# Reading an antibody Fv against a plant phosphotransfer protein, one mutation at a time

Target, a histidine-containing phosphotransfer protein from Malvaceae: MAASSSREALNRELMDIIRSMEQEGMVDFHFRMVHGMKETNGPYFFASLLPTFCRDSAETFRYLASALGQTVLNYHNLVELSIKIKGSASSIGACRMADACDAVQRAAERREDKESLVTALNAAKQVFVGVQEKMNTLVQLERRIISRETAGP
Starting binder, an antibody Fv, heavy chain then light chain: VH: EVKLVESGGDLVKPGGSLKLSCAASGFSFDFNFMSWVRQTPDKRLEWVATISNIGNKTYYPDSVKGRFTISRDNAKNTLYLQMSSLKSEDTAMYYCARINLRGEYGMDYWGQGTTVTVSS VL: DIELTQSPSSLTVTAGEKVTMSCKSSQSLYKPLLDVELLTWYQQKPGQPPKLLIYWASNRASGVPDRFTGSGSGRDFTLTISSVQAEDLAVYYCQNFDVSLITFGAGTKLELK

Computed backbone of the complex, before any changes:
Amino acid sequence: MAASSSREALNRELMDIIRSMEQEGMVDFHFRMVHGMKETNGPYFFASLLPTFCRDSAETFRYLASALGQTVLNYHNLVELSIKIKGSASSIGACRMADACDAVQRAAERREDKESLVTALNAAKQVFVGVQEKMNTLVQLERRIISRETAGP
Amino acid sequence: EVKLVESGGDLVKPGGSLKLSCAASGFSFDFNFMSWVRQTPDKRLEWVATISNIGNKTYYPDSVKGRFTISRDNAKNTLYLQMSSLKSEDTAMYYCARINLRGEYGMDYWGQGTTVTVSS
Amino acid sequence: DIELTQSPSSLTVTAGEKVTMSCKSSQSLYKPLLDVELLTWYQQKPGQPPKLLIYWASNRASGVPDRFTGSGSGRDFTLTISSVQAEDLAVYYCQNFDVSLITFGAGTKLELK
């Protein structure tokens, strides 16, 4: 009678969000593979991985913004930071974010001006904010699912 | 145009070592997982190794684990297979394959292969 | 370990005939958390590397003619060629496409009379 957040209902909601993220091109099939790794890495794998990814990504974006705030740009540093966040995004299946970070990397490799790099960075940051919002929701759902699976004393 | 070119195949004696290379072009190499697959003389296909797009995860079947090492240099768009403790059953045509995870989920491009022969 | 058994080992047919070949897995290839069948088909023509034909059991890769149809689920999969053409002379391999553990069937060789 009251709305129930049963384990099955929560799993359906979680999978619906992942499918929605795939349909809009935010993530690729690798993201679904990462979620499936909880079968071999334990039930908390997904719920711990996503917050770590988001925290590390936010930190790297802050370093990129700081580097673009310098009077003289260090293009080598910009390339290195962009590769780091692109690699992280690719590893988890955040394909739109990886593509946006690749654009920052390529702009830095071509030694484009600050305005162009800031534009590319802002585009990548907007994609990251969208990914982060979805990942935060998935983490909350996953934790609720785990609590139903381990419901006991 | 996606292109994968293997090289380094040779005749080696049992117990020997060999390093294969695969030069990639025509796509963003650092977005793709890559694999080595071998075809034995009886035409059977055997998976040998897989490496993630950034190189932080590798996978091997038990038959080659501990003897073969897959690696990549994304700056050079090159995939490698280091083989050691070679056995006669390692004799095969070795293919480099691109793994597609973004649409057509499979090994969507293969090279022409390089031949490894392990014989006394 | 997942074993894939393909049958028959070879087929000889006349052009225009319908051909059906089987791939049977020792374990279900359906992955609930992935919501797909991890069964892939490859075509290898003489002197060429394998070419991706079907992914996720039933999806044709780009450029694959409509006469190729993949079907099945769980442990039992089928590749059908509705009207065999001369260029279809090849060996057909099924594959369990799990990036952490990839296995191939032994193949079905298609020959023309």

The site is mostly helical. Its greasy centre is Phe29 and Met33 on the target, with His30 and Arg32 alongside. Around that sit basic residues (Arg19, Lys86), acidic ones (Asp28, Asp99, Asp102) and a small-residue patch at Gly87, Ser90 and Ser91. Proteins of this family relay phosphoryl groups in signalling.

Every structure and binding outcome here was computed, not measured, so whether any of these designs binds is unknown. Binder numbering simply counts along each chain. Each round was compared with the running best, which at first was the starting design. The model could not place that design on the target reliably, so its early contacts can't be described.

## 1. Heavy-chain D30Y/light-chain W56Y

This round swapped an acid for an aromatic in CDR-H1 and one aromatic for another in CDR-L2. Neither old residue had a contact that could be trusted.

As long as the pair was included, the binder was predicted to underperform the running best, which stayed as it was. The new pose was no more reliable, so contacts don't explain the drop. D30Y does remove a negative charge, but nothing here separates its effect from that of W56Y.

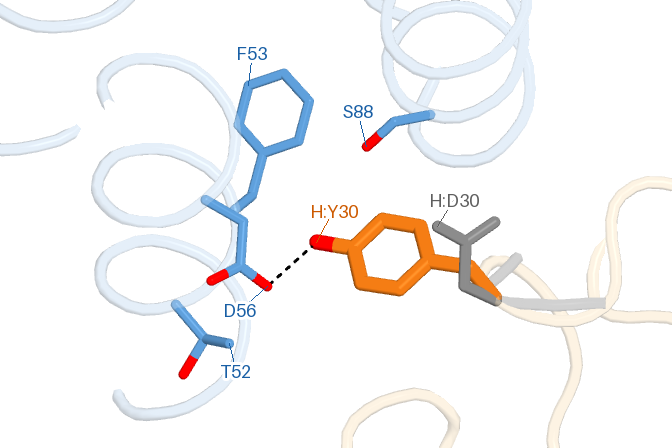
Heavy-chain D30Y, with the old side chain in gray, the new one in orange and target residues Thr52, Phe53, Asp56 and Ser88 in blue; the old binder is laid onto the new pose. The close-ups each come from a single predicted structure, whose polar contacts are dashed; the text counts only contacts that most of the models share.

## 2. Heavy-chain R102K/light-chain L33S

Arg102 is in CDR-H3 and Leu33 in CDR-L1. One mutation kept a positive charge, while the other traded a greasy side chain for a small polar one. Again, the old contacts were unresolved.

I'd flag this pair as probably indistinguishable from the running best in predicted binding, and it was not carried forward. The new contacts were unresolved too. Lysine preserves arginine's charge, which may be part of why little changed.

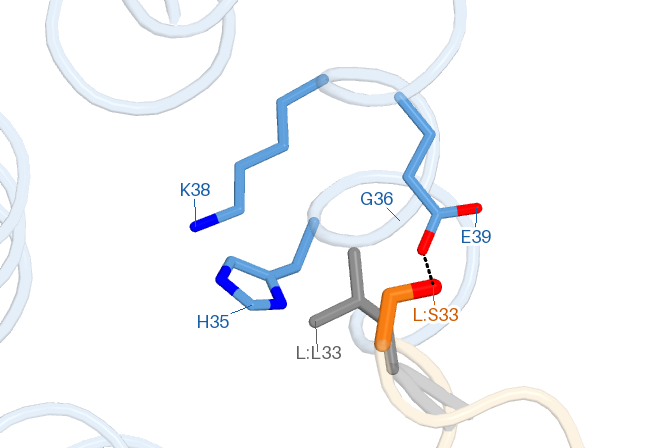
Light-chain L33S, with target residues His35, Gly36, Lys38 and Glu39.

## 3. Heavy-chain S52D/light-chain D35E

Ser52 is in CDR-H2 and Asp35 in CDR-L1. The first mutation added an acid, and the second lengthened one already there. Neither old residue had a dependable contact.

Per the model, binding moved sharply upward relative to the running best, and this design replaced it. Glu35 now formed salt bridges with the target's Arg19 and Arg32, while Asp52 held no lasting contact. An acid facing two arginines is a sensible charge match, though the mutations came together and the credit can't be assigned.

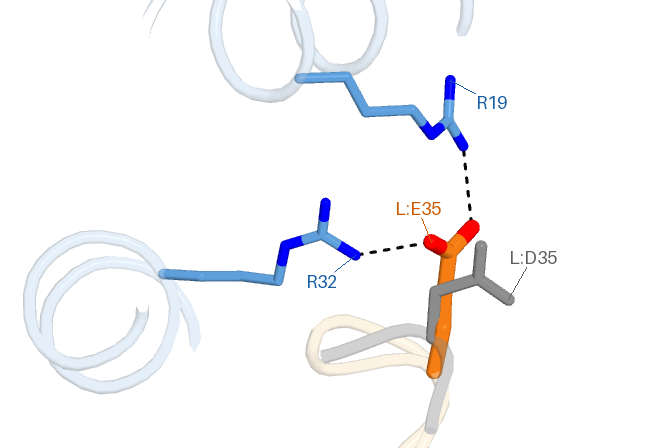
Light-chain D35E, with target residues Arg19 and Arg32.

## 4. Heavy-chain I54H/R102H

With a pose to read, the old residues had clear roles. Ile54 in CDR-H2 rested against Gly87. Arg102 lay against Asp28 and Cys95 and formed salt bridges with Asp28 and Asp99.

The double variant showed much poorer predicted binding, so the running best stayed. The model could no longer place either histidine reliably. Histidine is largely uncharged at neutral pH, so losing arginine's firm positive charge beside two aspartates may have hurt, but I54H could have contributed.

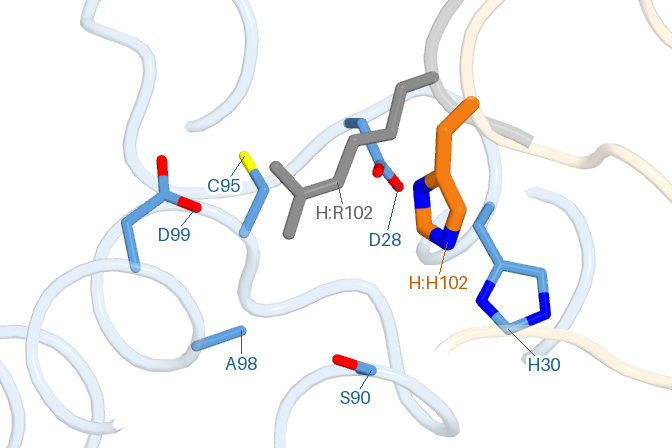
Heavy-chain R102H, with target residues Asp28, His30, Ser90, Cys95, Ala98 and Asp99.

## 5. Heavy-chain D52S/Y105P/light-chain E35D

Two of these mutations restored starting residues. Asp52 had no lasting contact, Tyr105 in CDR-H3 lay against Phe29 and Met33, and Glu35 bridged Arg19 and Arg32.

For this triple variant, the strength of predicted binding grew, and it became the running best. The direct contacts actually thinned: Ser52 still touched nothing consistently, Pro105 kept only Phe29, and Asp35 kept only Arg19. Elsewhere, heavy-chain Leu101 gained a backbone-to-backbone hydrogen bond with Phe29 and contact with Met33, and the backbone of light-chain Leu33 gained a hydrogen bond to His35. Those gains may outweigh the losses, but the three mutations can't be separated.

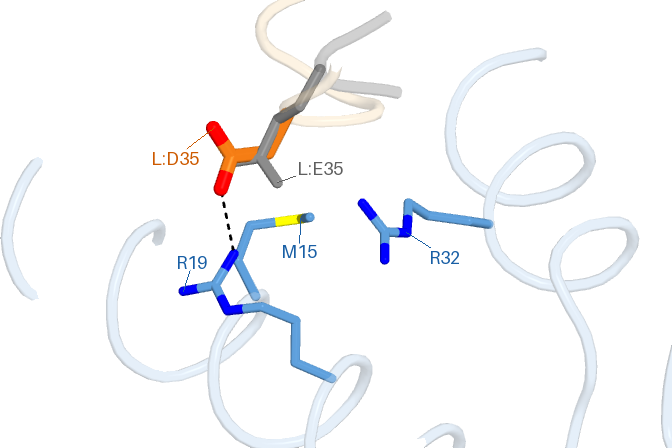
Light-chain E35D, with target residues Met15, Arg19 and Arg32.

## 6. Light-chain L34V

Leu34 in CDR-L1 nestled against Arg32, and its backbone hydrogen-bonded to the same residue. Valine is a slightly smaller greasy side chain.

As long as L34V was included, the binder was predicted to fall far short of the running best, which was kept. Oddly, Val34 held the backbone hydrogen bond and touched Phe29 and Met33 as well as Arg32. Heavy-chain Leu101 and light-chain Val99 both lost contact with Met33. Those losses fit the direction, but hardly explain so large a drop.

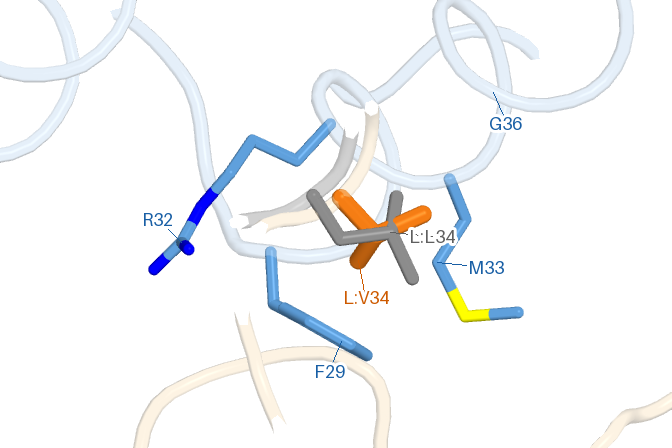
Light-chain L34V, with target residues Phe29, Arg32, Met33 and Gly36.

## 7. Light-chain V36Y

Val36, also in CDR-L1, sat against Phe29. Tyrosine is larger, aromatic and carries a hydroxyl.

I'd flag V36Y as probably tighter than the running best by prediction, and it was carried forward. Tyr36 kept Phe29, added Arg32 and hydrogen-bonded to Glu22. Heavy-chain Phe33 picked up Met33 and Leu101 picked up Phe29, while Pro105 let go of Phe29. Since this was a single mutation, the gain belongs to it, plausibly because tyrosine offers both more surface and a polar group.

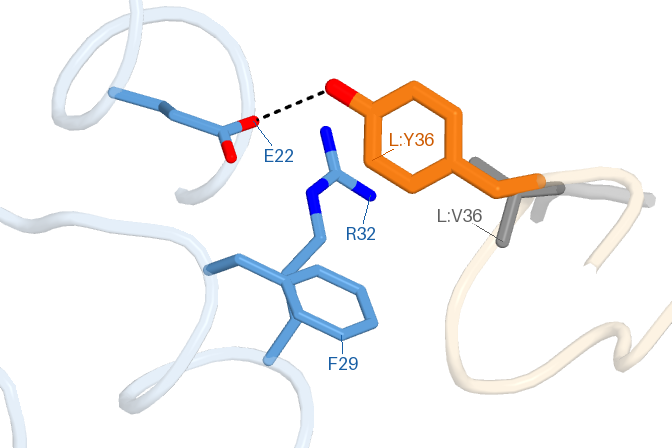
Light-chain V36Y, with target residues Glu22, Phe29 and Arg32.

## 8. Heavy-chain P105Y/light-chain L34V

Pro105 had no lasting contact at this point. Leu34 touched Phe29 and Arg32 and kept its backbone hydrogen bond to Arg32.

Per the model, binding after the pair moved steeply downward relative to the running best, which stayed put. Tyr105 reached His30 and Met33, and Val34 touched Arg32 and Met33 with its hydrogen bond intact. But heavy-chain Phe33 and Leu101 lost Met33, and Ile54 lost Ser91. The bulkier tyrosine may have crowded its neighbours, though L34V could share the blame.

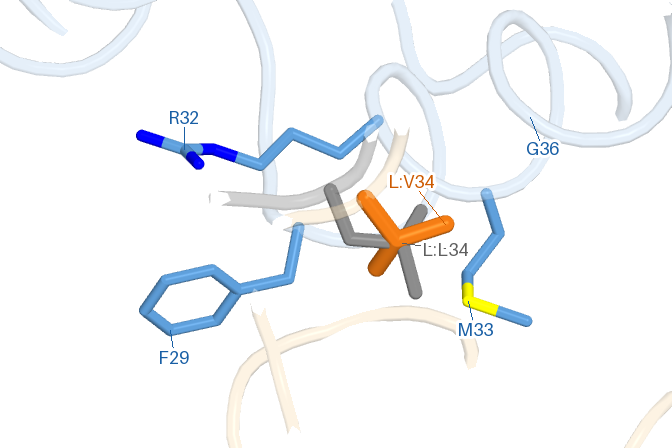
Light-chain L34V, with target residues Phe29, Arg32, Met33 and Gly36.

## 9. Heavy-chain S28T/light-chain L34V/D35E

Ser28 in CDR-H1 had no lasting contact. Leu34 was as in the previous round, and Asp35 lay against Met15 with a salt bridge to Arg19.

The triple variant showed better predicted binding and became the running best. Thr28 grazed Asp102 and Arg106, Val34 matched leucine's contacts, and Glu35 kept Met15 and Arg19 while adding a salt bridge to Arg32. Heavy-chain Pro105 and light-chain Leu38 and Phe97 gained Phe29; heavy-chain Phe33 lost Met33, and Ile54 lost Ser91. The longer acid reaching a second arginine is a plausible contributor, but the round doesn't isolate it.

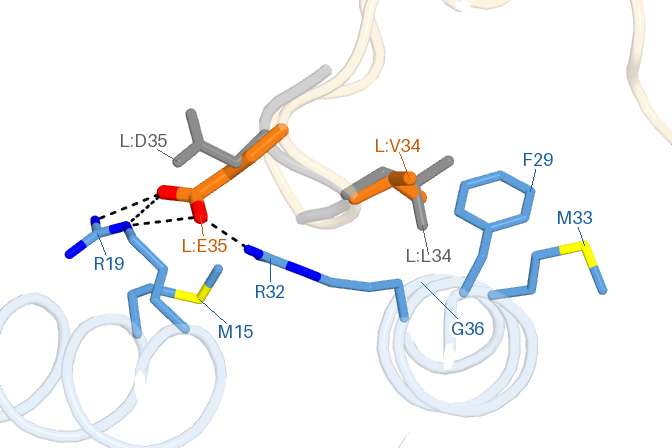
Light-chain L34V/D35E, with target residues Met15, Arg19, Phe29, Arg32, Met33 and Gly36.

## 10. Heavy-chain N53D

Asn53 in CDR-H2 rested against Ser90. Aspartate is similar in size but negatively charged.

For the N53D variant, the strength of predicted binding shrank, and the mutation was dropped. Asp53 formed salt bridges with Arg19 and Arg32, but the whole binder sat differently on the target. The new charge may favour that other placement, and the added salt bridges evidently did not make up for the change.

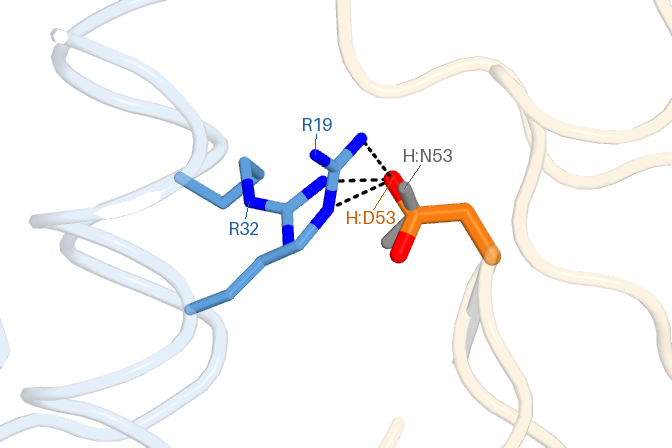
Heavy-chain N53D, with target residues Arg19 and Arg32; the old binder is laid onto the new pose.

## 11. Heavy-chain D30G

Asp30 in CDR-H1 formed a salt bridge with the target's Lys86. Glycine has no side chain to replace it.

As long as D30G was included, the binder was predicted to underperform the running best by a wide margin, so Asp30 stayed. Gly30 made no lasting contact. This was a single mutation, and loss of the opposite-charge pairing is the likely reason.

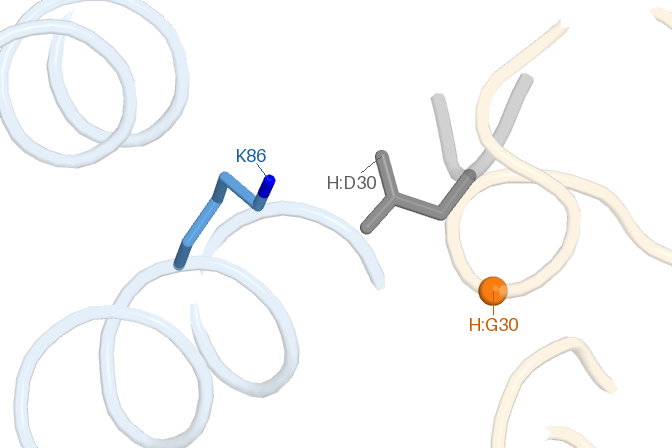
Heavy-chain D30G, with target residue Lys86.

## 12. Heavy-chain T28S/P105Y/light-chain V34L

Thr28 only grazed Asp102 and Arg106. Pro105 sat against Phe29, and Val34 touched Phe29 and Arg32 while its backbone hydrogen-bonded to Arg32.

I'd flag this triple as probably far looser than the running best by prediction; it was not kept. Ser28 lost its light touch, Tyr105 still met Phe29, and Leu34 kept everything and added Met33. Heavy-chain Ile54 gained Ser91. However, the backbone of light-chain Leu33 lost its hydrogen bond to His35, and Tyr36 lost Glu22 entirely. Those polar losses may matter, but no single mutation can be blamed.

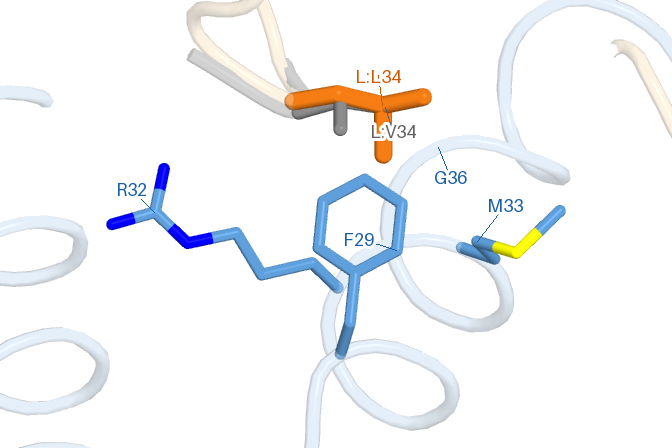
Light-chain V34L, with target residues Phe29, Arg32, Met33 and Gly36.

## 13. Heavy-chain N53H/R102M

Asn53 lay against Ser90. Arg102 touched Asp28 and Cys95 and formed salt bridges with Asp28 and Asp99.

Per the model, binding moved far downward relative to the running best, which was unchanged. Neither new residue could be placed reliably. Methionine can't pair with the aspartates, which probably contributed, though N53H came along with it.

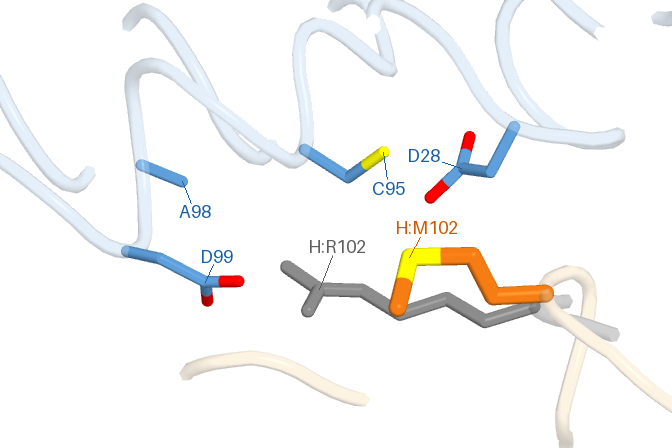
Heavy-chain R102M, with target residues Asp28, Cys95, Ala98 and Asp99; the variant is laid onto the earlier design's pose.

## 14. Heavy-chain T28N/light-chain L33I/W56Y

Thr28 grazed Asp102 and Arg106. Leu33 lay against His35, Gly36, Lys38 and Glu39, with a backbone hydrogen bond to His35. Trp56 sat against Phe29.

The triple variant showed essentially unchanged predicted binding, and the running best was retained. Asn28 and Tyr56 kept their predecessors' contacts, and Ile33 kept all but the hydrogen bond. Light-chain Glu35 also touched Arg19's side, while heavy-chain Asn53 lost Ser90 and Val34 lost Arg32. Similar side chains making similar contacts probably explain the flat result.

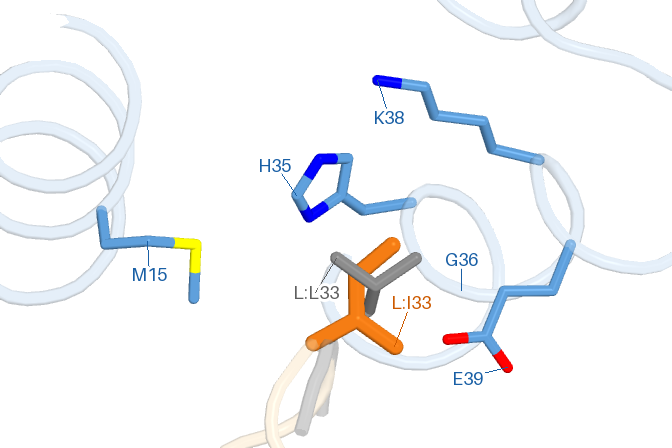
Light-chain L33I, with target residues Met15, His35, Gly36, Lys38 and Glu39.

## 15. Heavy-chain L101K/light-chain W56L

Leu101 in CDR-H3 touched Phe29 and His30 and shared a backbone-to-backbone hydrogen bond with Phe29. Trp56 sat against Phe29.

For this pair, the strength of predicted binding grew, and it became the running best. Lys101 kept the backbone bond and His30, formed a salt bridge with Asp28, and hydrogen-bonded to both the backbone and side chain of Ser90. Leu56 still met Phe29. Heavy-chain Phe31 gained a backbone hydrogen bond to Ser90, and Asn53 gained a hydrogen bond to Gly87's backbone and contact with Ser91. Tyr36 lost Glu22, and light-chain Phe97 lost Phe29. Lysine's charge beside Asp28 is a likely contributor, but W56L was not tested apart from it.

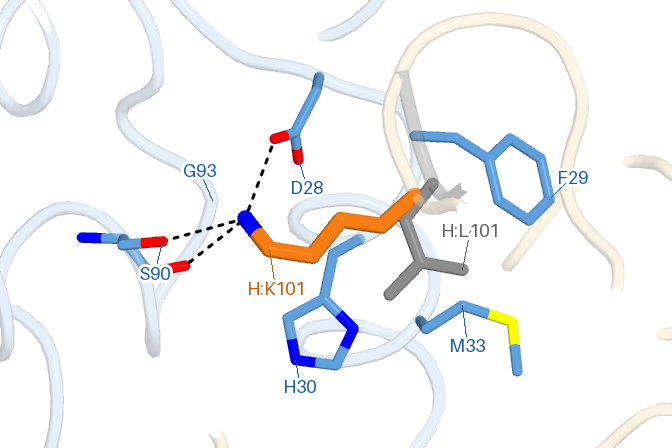
Heavy-chain L101K, with target residues Asp28, Phe29, His30, Met33, Ser90 and Gly93.

## The overall best

The round 15 design finished as the overall best, predicted to bind far better than the starting design, and the model placed it on the target with confidence.

Final binder, heavy chain then light chain: VH: EVKLVESGGDLVKPGGSLKLSCAASGFTFDFNFMSWVRQTPDKRLEWVATISNIGNKTYYPDSVKGRFTISRDNAKNTLYLQMSSLKSEDTAMYYCARINKRGEPGMDYWGQGTTVTVSS VL: DIELTQSPSSLTVTAGEKVTMSCKSSQSLYKPLVEYELLTWYQQKPGQPPKLLIYLASNRASGVPDRFTGSGSGRDFTLTISSVQAEDLAVYYCQNFDVSLITFGAGTKLELK

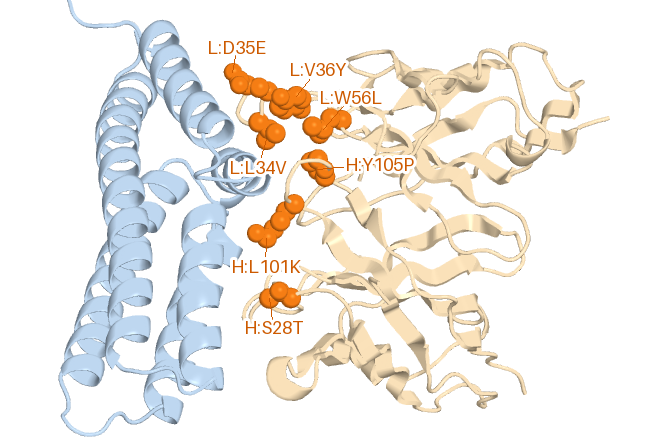
The whole final complex, with the target in pale blue, the binder in pale orange and side chains that differ from the start as orange spheres.

## What this target wants from a binder

The predictions favor matching charges around a greasy centre. The clearest case is heavy-chain position 30, which wants an acid for Lys86: glycine alone cost a lot. Position 102 wants a lasting positive charge near Asp28 and Asp99. Histidine and methionine both went with large predicted losses and lysine with none, though always alongside another mutation. Lysine at 101 looks useful beside Asp28 and Ser90, with the same caveat.

On the light chain, position 35 wants an acid for Arg19 and Arg32. Glutamate reaches both in the final design, but aspartate also appeared in an improved one. Position 36 favors tyrosine over valine, a gain seen in isolation. Position 56 accepts tryptophan, tyrosine or leucine against Phe29, and position 33 seems forgiving.

Some positions call for caution. Asparagine suits heavy-chain 53 better than aspartate, which shifted the pose. Tyrosine at heavy-chain 105 accompanied two large losses, so compact proline looks safer, though never tested alone. Light-chain 34 depends on its surroundings: valine hurt badly in one background and sat in an improved design in another. Above all, avoid giving up the charges that face Lys86 and the Asp28/Asp99 pair, and don't assume that more contacts mean stronger predicted binding.